An exposed strand edge, a patch of nonpolar side chains and a rim of mostly positive charges pose an awkward chemical problem: a binder has to replace the water around polar groups while also covering the greasy surface between them. This site belongs to a DRBM domain-containing protein from Thanatephorus cucumeris, and the binder is a 67-residue miniprotein. Every structure and outcome here is predicted from models of the two proteins together, and none is measured.

Target: MVYKTTPGVRRKLHNRYLFHSIELTHPLAQFLSSPSMPSPYKFEDPSDKSYSAQLQECSERHKFVLEQRLITRPENGRDVHKFYFIIDGIPYTQHTATSTSTVKEAKNEAAGFIINSGILKKFTG

Starting binder: MSRSLRRLSRLFRRYLNSDDSSRIRREIRRIYRRASPRDRRMFISAMRYIAREEGFPGLTFELFPDQ

The predicted pose of the binder on its target:
């Protein structure tokens, strides 16, 4: 799929220059050619963007491997979902979410634990 | 091609998104346990593919723990 040859540039540029500086699009070329380390991901309020989405975006920006484990067990006639992340091969079972709702909610809660724990600083700077 | 594959795939997508997942998981188990070893491998591949589509890339999961 096609965006894979031009990483991340499309989103950064076209929001700010739409009113007065459209002909000043040369900053786009500079962003595309700059050999720099990514700026640290800035986490937002989860009401604006889910924890799950933020964690995924963070992993893509900072190039760490993000894997996921789901364990579902019936308890008292209802499924209990346990969910945790594995980051660069390290399982973060201490940040396991337990949910009797949806798998997606369990994932979102586990992502919140990871983001709010501060452990991502060693990956983002 | 397989009606069981299509039904299991639809059920698994619902399982990931449902707060009534227990009933869905039991139906997936029923389809899986009646299937040949070849079909079971195909079902697992389909579920991994669907998990990726639904926002769970690299998901490992245990659907049928000891009862």
């Amino acid at each position: 799929m096609v965006y894979k040859t031009t990483p991340g540039v499309r989103r950064k540029l076209h929001n700010r220059y739409l009113f007065h500086s459209i002909e000043l699009t040369h900053p786009l070329a500079q962003f595309l050619s700059s050999p720099s380390m990514p700026s640290p991901y800035k986490f937002e309020d989860p009401s604006d963007k889910s924890y799950s989405a933020q964690l995924q975006e963070c992993s893509e920006r900072h190039k760490f491997v993000l894997e996921q484990r789901l364990i579902t067990r019936p308890e008292n006639g209802r499924d209990v979902h346990k969910f945790y992340f594995i980051i660069d091969g390290i399982p973060y079972t201490q940040h396991t979410a337990t949910s009797t709702s949806t798998v997606k909610e369990a994932k979102n809660e586990a992502a919140g634990f990871i983001i709010n724990s501060g452990i991502l600083k060693k990956f983002t700077g | 091609m397989s009606r069981s594959l299509r039904r299991l795939s639809r059920l698994f997508r619902r399982y990931l998104n449902s707060d009534d997942s227990s009933r869905i998981r039991r139906e997936i188990r029923r389809i899986y346990r009646r299937a040949s070893p070849r079909d079971r491998r195909m079902f697992i591949s389909a579920m991994r593919y669907i998990a990726r589509e639904e926002g769970f890339p690299g998901l490992t999961f245990e659907l049928f723990p000891d009862q």

At the outset, the binder's strand pairs with the target's at Gln68 and Leu70. The binder's first helix meets target Val103, and its second reaches target Asp79. Each mutant is made from, and compared with, the best design so far, called the incumbent.

## Position 25

What happens with glutamine in place of Arg25, in the binder's second helix?

Prediction: Computed binding goes down sharply. Arginine forms a salt bridge with target Asp79, whereas neutral glutamine lies against target Thr72 and hydrogen-bonds to its backbone. The binder shifts, and its Asp19 leaves target Ser101. The charge pair probably helps hold this helix in position.

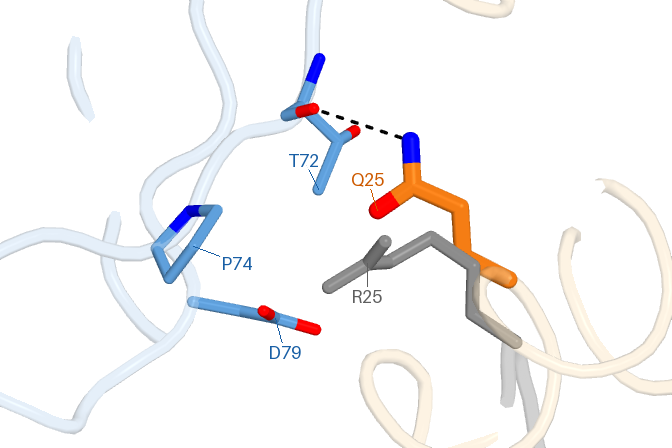
Glutamine (orange, new) in place of Arg25 (gray, old), with target Thr72, Pro74 and Asp79 in blue. These views use one predicted model apiece and draw its polar contacts as dashes; the discussion ignores those that don't recur across predictions.

## Positions 53 and 58

How does the binder fare with glutamine in place of Glu53, in the third helix, and asparagine in place of Gly58, in the following loop?

Prediction: It scores above the starting design and becomes the incumbent. Glycine only grazes target Glu67 and Gln68. Asparagine rests on Glu67, hydrogen-bonds to the target's Leu66 backbone and pairs its own backbone with Gln68, apparently extending the strand pairing. Position 53 has no lasting contact either way, but removing its charge could also contribute.

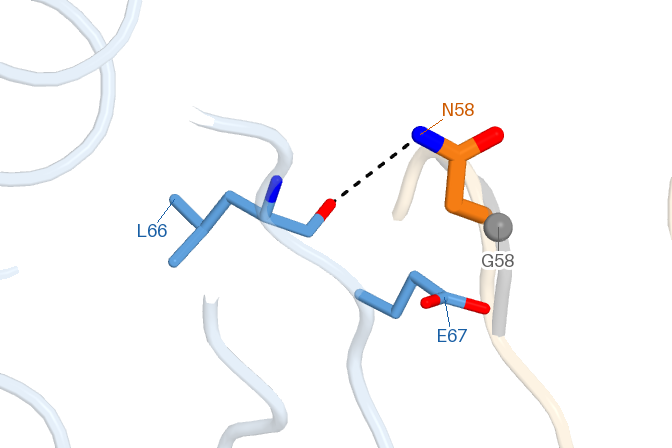
Asparagine in place of Gly58, with target Leu66 and Glu67.

## Position 56

What follows from leucine in place of Phe56, in the loop before the binder's strand?

Prediction: The predicted effect is strongly negative. Phenylalanine nestles among target Phe83, Val103, Lys104 and Lys107, but the binder now moves and leucine lands on target Arg11. Binder Tyr15 loses target Leu70 and Val103, and binder Glu62 loses its salt bridge to target Arg69. With so much displaced, the local cost of the smaller side chain is hard to judge.

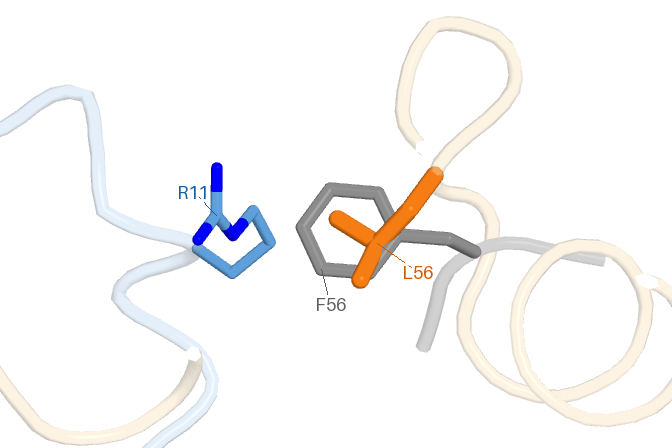
Leucine in place of Phe56 by target Arg11, with the old binder laid onto the new pose.

## Positions 17 and 55

What about aspartate in place of both Asn17, in the first helix, and Gly55, in the loop after the third?

Prediction: Computed binding falls steeply, and the mutant has no reliable placement on the target. In the incumbent, Asn17 brushes target Thr102 and Lys104, while the Gly55 backbone hydrogen-bonds to target Lys107. Acids near lysines look attractive, but the loop may need glycine's flexibility. Either change could be responsible.

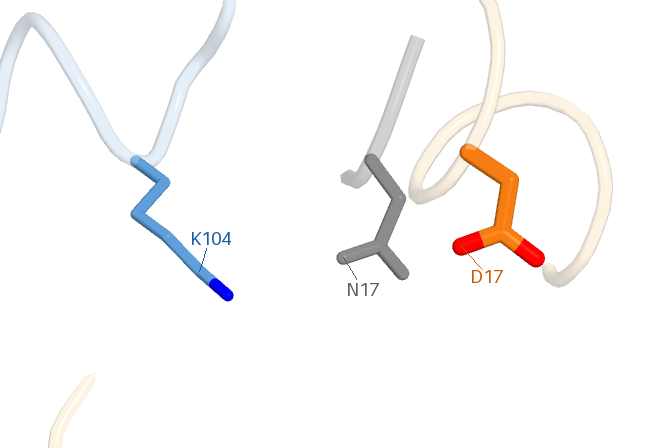
Aspartate in place of Asn17 by target Lys104, with the mutant laid onto the earlier pose.

## Position 28

What does methionine in place of Ile28 do, in the second helix?

Prediction: The mutant is predicted to bind better, and Met28 is carried forward. Neither residue touches the target steadily. Elsewhere, binder Tyr15 gains a hydrogen bond to target His81, and binder Thr60 gains one to target Arg69. Binder Leu63 settles on target Leu70 as Tyr15 leaves it, and binder Pro65 leaves target Arg73. The flexible, unbranched methionine may adjust the binder's internal packing, though the contacts do not establish this.

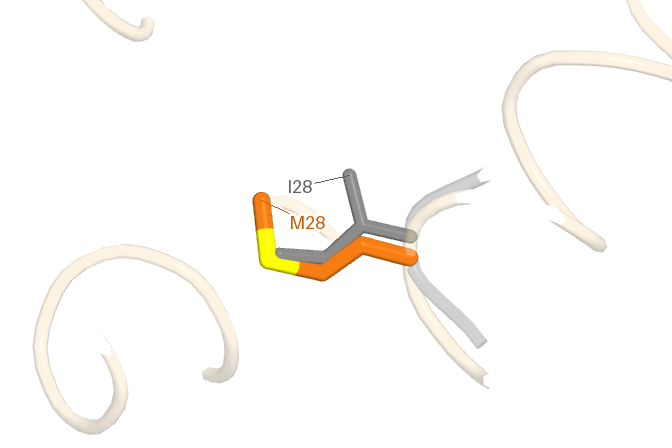
Methionine in place of Ile28, with no target residue close enough to draw.

## Position 60

How does arginine in place of Thr60, on the binder's strand, turn out?

Prediction: It scores below the incumbent. Backbone pairing with target Gln68 and Leu70 survives, but threonine's hydrogen bond to target Arg69 gives way to a close approach of positive charges. Repulsion is the likely cost.

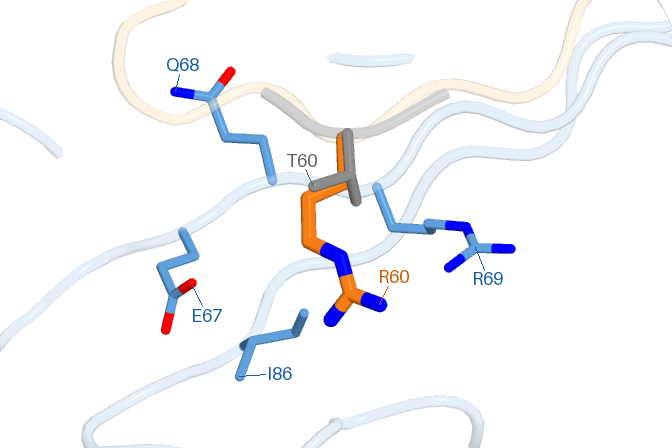
Arginine in place of Thr60, with target Glu67, Gln68, Arg69 and Ile86.

## Positions 16 and 59

What comes of phenylalanine in place of Leu16, in the first helix, with isoleucine in place of Leu59, on the strand?

Prediction: This pair is predicted to bind much worse. Phe16 keeps leucine's contact with target Val103 and adds backbone hydrogen bonds to Val103 and Lys104. Ile59 keeps target Gln68 but loses Phe83, perhaps because it branches closer to the backbone. Binder Tyr15 also loses its bond to target His81, and binder Leu63 leaves target Leu70. The two changes cannot be separated.

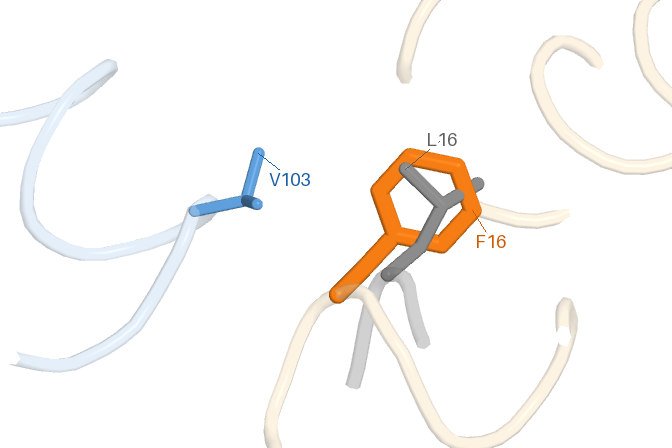
Phenylalanine in place of Leu16, with target Val103.

## Position 62

What is the effect of proline in place of Glu62, on the binder's strand?

Prediction: Computed binding goes down. Glutamate forms salt bridges with target Arg69 and Arg73, and its backbone pairs with target Leu70 and Thr72. Proline, lacking both the charge and a backbone NH, only skims Arg69 and Leu70. Gains elsewhere, such as binder Tyr15 returning to Leu70, apparently fail to compensate.

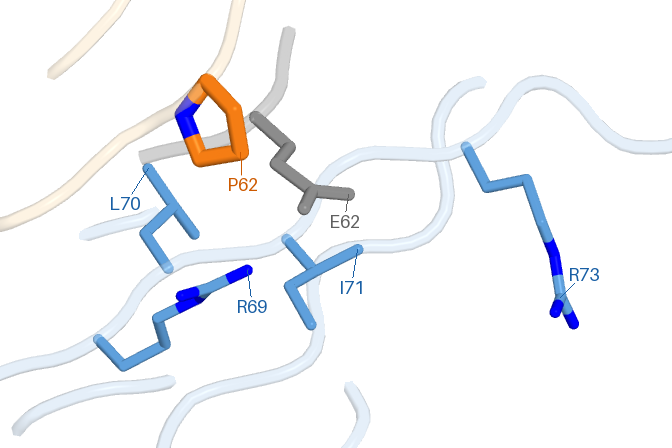
Proline in place of Glu62, with target Arg69, Leu70, Ile71 and Arg73.

## Positions 54 and 60

What happens with glycine in place of Glu54, in the third helix, and serine in place of Thr60, on the strand?

Prediction: The mutant scores far below the incumbent, with no trustworthy bound arrangement. Before the changes, Glu54 lightly touches target Lys104, and Thr60 bonds to target Gln68, Arg69 and Leu70. Glycine tends to loosen helices, and serine favors strands less than threonine does, so either might unsettle the fold.

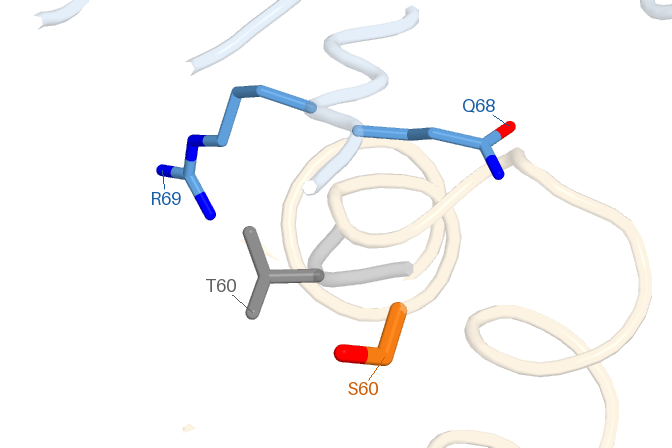
Serine in place of Thr60 by target Gln68 and Arg69, with the mutant laid onto the earlier pose.

## Positions 15 and 19

How about phenylalanine in place of Tyr15, in the first helix, with glycine in place of Asp19, in the next loop?

Prediction: The predicted effect is large and negative, and the modelled placement is uncertain. In the incumbent, Tyr15 hydrogen-bonds to target Thr72 and His81 and leans on His81 and Val103, while Asp19 hardly reaches target Thr102. One change removes a hydroxyl and the other may slacken the loop. This mutant alone cannot say which matters.

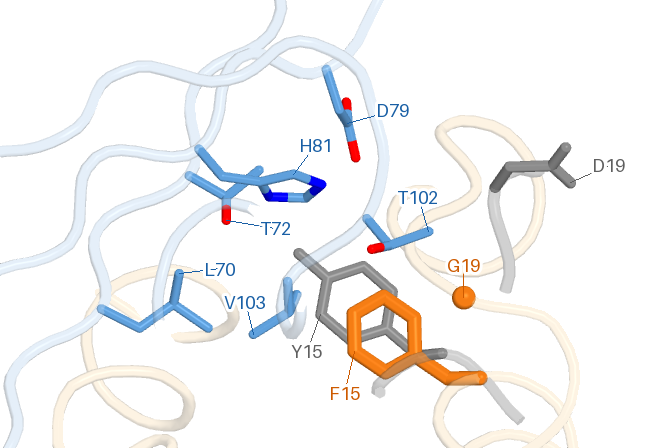
Phenylalanine and glycine in place of Tyr15 and Asp19, laid onto the earlier pose, with target Leu70, Thr72, Asp79, His81, Thr102 and Val103.

## Position 56

What does leucine in place of the loop's Phe56 do now that the incumbent carries Met28?

Prediction: Computed binding is essentially unchanged, and the incumbent stays. Leucine holds target Phe83 and Lys107 but lets go of Val103 and Lys104, while binder Glu54 gains a salt bridge to Lys104. The ring therefore seems dispensable here. The contacts do not explain why the same change fares so differently without Met28.

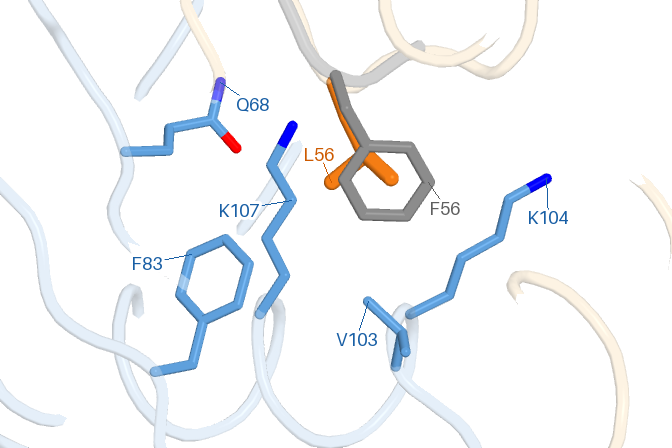
Leucine in place of Phe56, with target Gln68, Phe83, Val103, Lys104 and Lys107.

## Position 59

What results from phenylalanine in place of Leu59, on the strand?

Prediction: Computed binding drops a long way. The ring keeps leucine's contacts with target Gln68 and Phe83 and adds Leu70. However, binder Leu63 loses Leu70, binder Thr60 loses its bond to target Arg69, and binder Arg25 leaves target Thr72. Despite new contacts at target Lys104, the extra bulk seems to disturb a close fit.

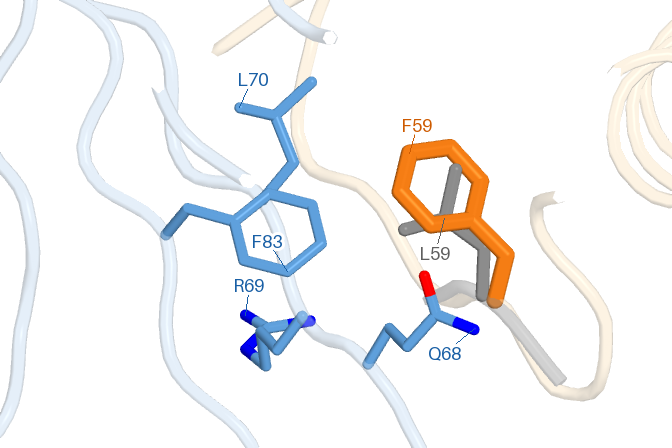
Phenylalanine in place of Leu59, with target Gln68, Arg69, Leu70 and Phe83.

## Position 21

How does tyrosine in place of Ser21, in the second helix, compare?

Prediction: It is predicted to bind far worse. Serine sits at the fringe of target Asp79 and His81. Tyrosine presses against both and against target Thr72, and hydrogen-bonds to the target backbone at Asp79 and Thr100. Meanwhile, binder Tyr15 loses its bond to His81, binder Arg25 stops leaning on Asp79, and binder Glu62 unpairs from Thr72. The ring probably crowds its neighbors.

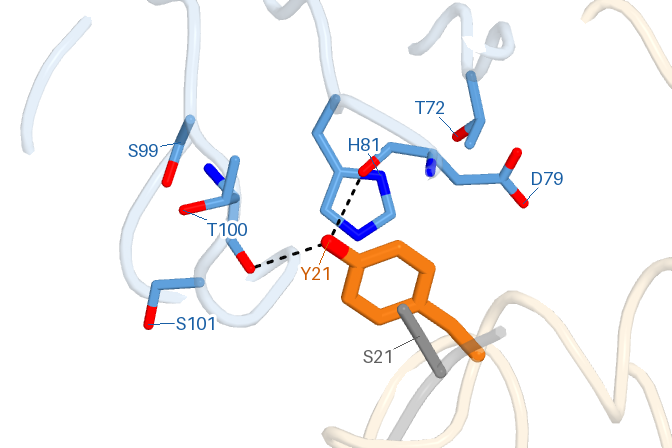
Tyrosine in place of Ser21, with target Thr72, Asp79, His81, Ser99, Thr100 and Ser101.

## Position 56

And isoleucine in place of Phe56, in the loop before the strand?

Prediction: The mutant scores about level with the incumbent, which is retained. Isoleucine keeps target Phe83 and Lys107 and trades Val103 and Lys104 for Gln68. Binder Leu16, Asn17 and Glu54 gain contacts with Lys104, while binder Thr60 loses its bond to target Arg69. A smaller hydrophobe again seems adequate in this background.

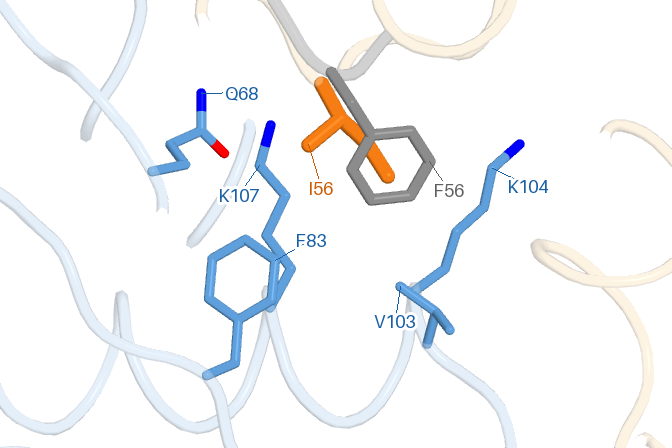
Isoleucine in place of Phe56, with target Gln68, Phe83, Val103, Lys104 and Lys107.

## Positions 21 and 57

What follows from arginine in place of Ser21, in the second helix, and serine in place of Pro57, in the loop before the strand?

Prediction: The predicted effect is heavily negative, and no dependable complex emerges. In the incumbent, Ser21 just reaches target Asp79 and His81, and the Pro57 backbone hydrogen-bonds to target Gln68. Arginine may crowd its site, or the loop may miss proline's stiffness; neither is tested alone.

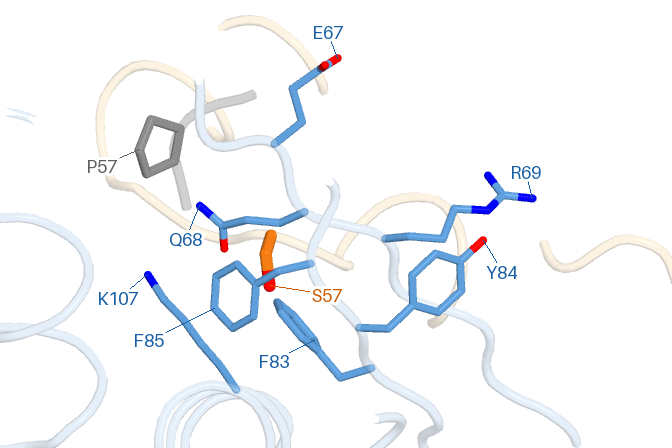
Serine in place of Pro57, laid onto the earlier pose, with target Glu67, Gln68, Arg69, Phe83, Tyr84, Phe85 and Lys107.

## Position 15

What does phenylalanine in place of Tyr15, in the first helix, do by itself?

Prediction: Computed binding goes up, making this mutant the incumbent. The hydrogen bonds to target Thr72 and His81 disappear, and the ring lies against target Leu70, Thr72, His81 and Val103. Binder Pro65 regains target Arg73, while binder Phe61 leaves Leu70. Nonpolar contact seems worth more here than a hydroxyl that must shed water. The earlier paired loss now points to Gly19, alone or in combination.

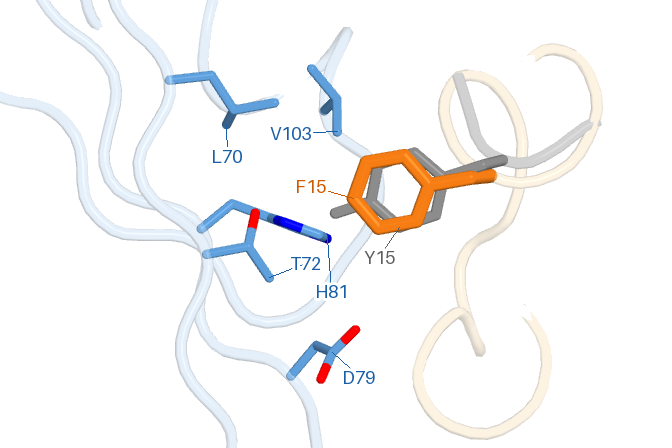
Phenylalanine in place of Tyr15, with target Leu70, Thr72, Asp79, His81 and Val103.

## Position 62

What happens with methionine in place of Glu62, on the strand?

Prediction: It scores far below the incumbent and cannot be placed with confidence. Methionine could still pair its backbone with target Leu70 and Thr72, but it cannot replace glutamate's salt bridges to target Arg69 and Arg73. Since proline also loses ground, the negative charge probably matters.

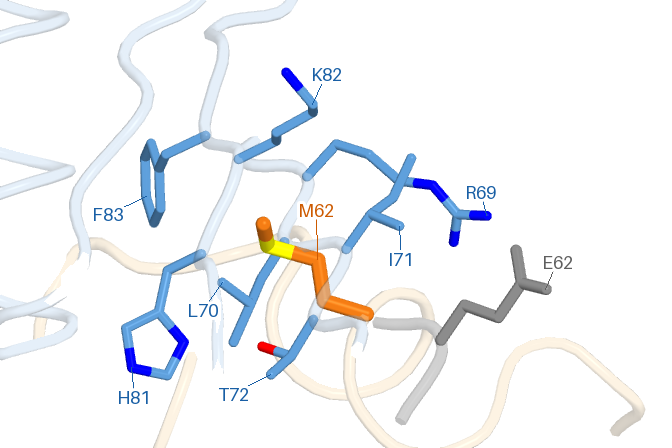
Methionine in place of Glu62, laid onto the earlier pose, with target Arg69, Leu70, Ile71, Thr72, His81, Lys82 and Phe83.

## What the target wants

The best design overall carries Phe15, Met28, Gln53 and Asn58. It is predicted to bind far better than the starting design, with a confidently modelled interface.

Final binder: MSRSLRRLSRLFRRFLNSDDSSRIRREMRRIYRRASPRDRRMFISAMRYIARQEGFPNLTFELFPDQ

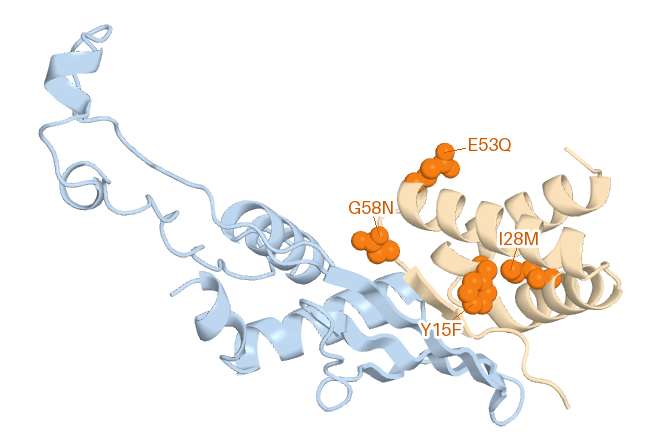
The final complex, with the target pale blue, the binder pale orange and side chains that differ from the start as orange spheres.

The predictions favor a binder whose backbone, at positions 58, 60 and 62, pairs with the target's strand from Gln68 to Thr72. Along that stretch they favor Asn58 (tested only with Gln53), a neutral Thr60 beside target Arg69, and an acidic Glu62 between target Arg69 and Arg73. Binder Arg25 supplies the matching charge for target Asp79.

On the nonpolar patch, they favor Phe15 over target Leu70, His81 and Val103, and Leu59 against target Phe83. Position 56 suits a hydrophobe: phenylalanine works throughout, while leucine and isoleucine match it in a background containing Met28, itself a favorable change away from the interface.

They disfavor bulky rings at binder positions 21 and 59, positive charge at 60, and loss of charge at 25 or 62. Paired changes also suggest caution with binder Asp19, Gly55 and Pro57. Added contacts tend not to raise computed binding when they disrupt those of their neighbors.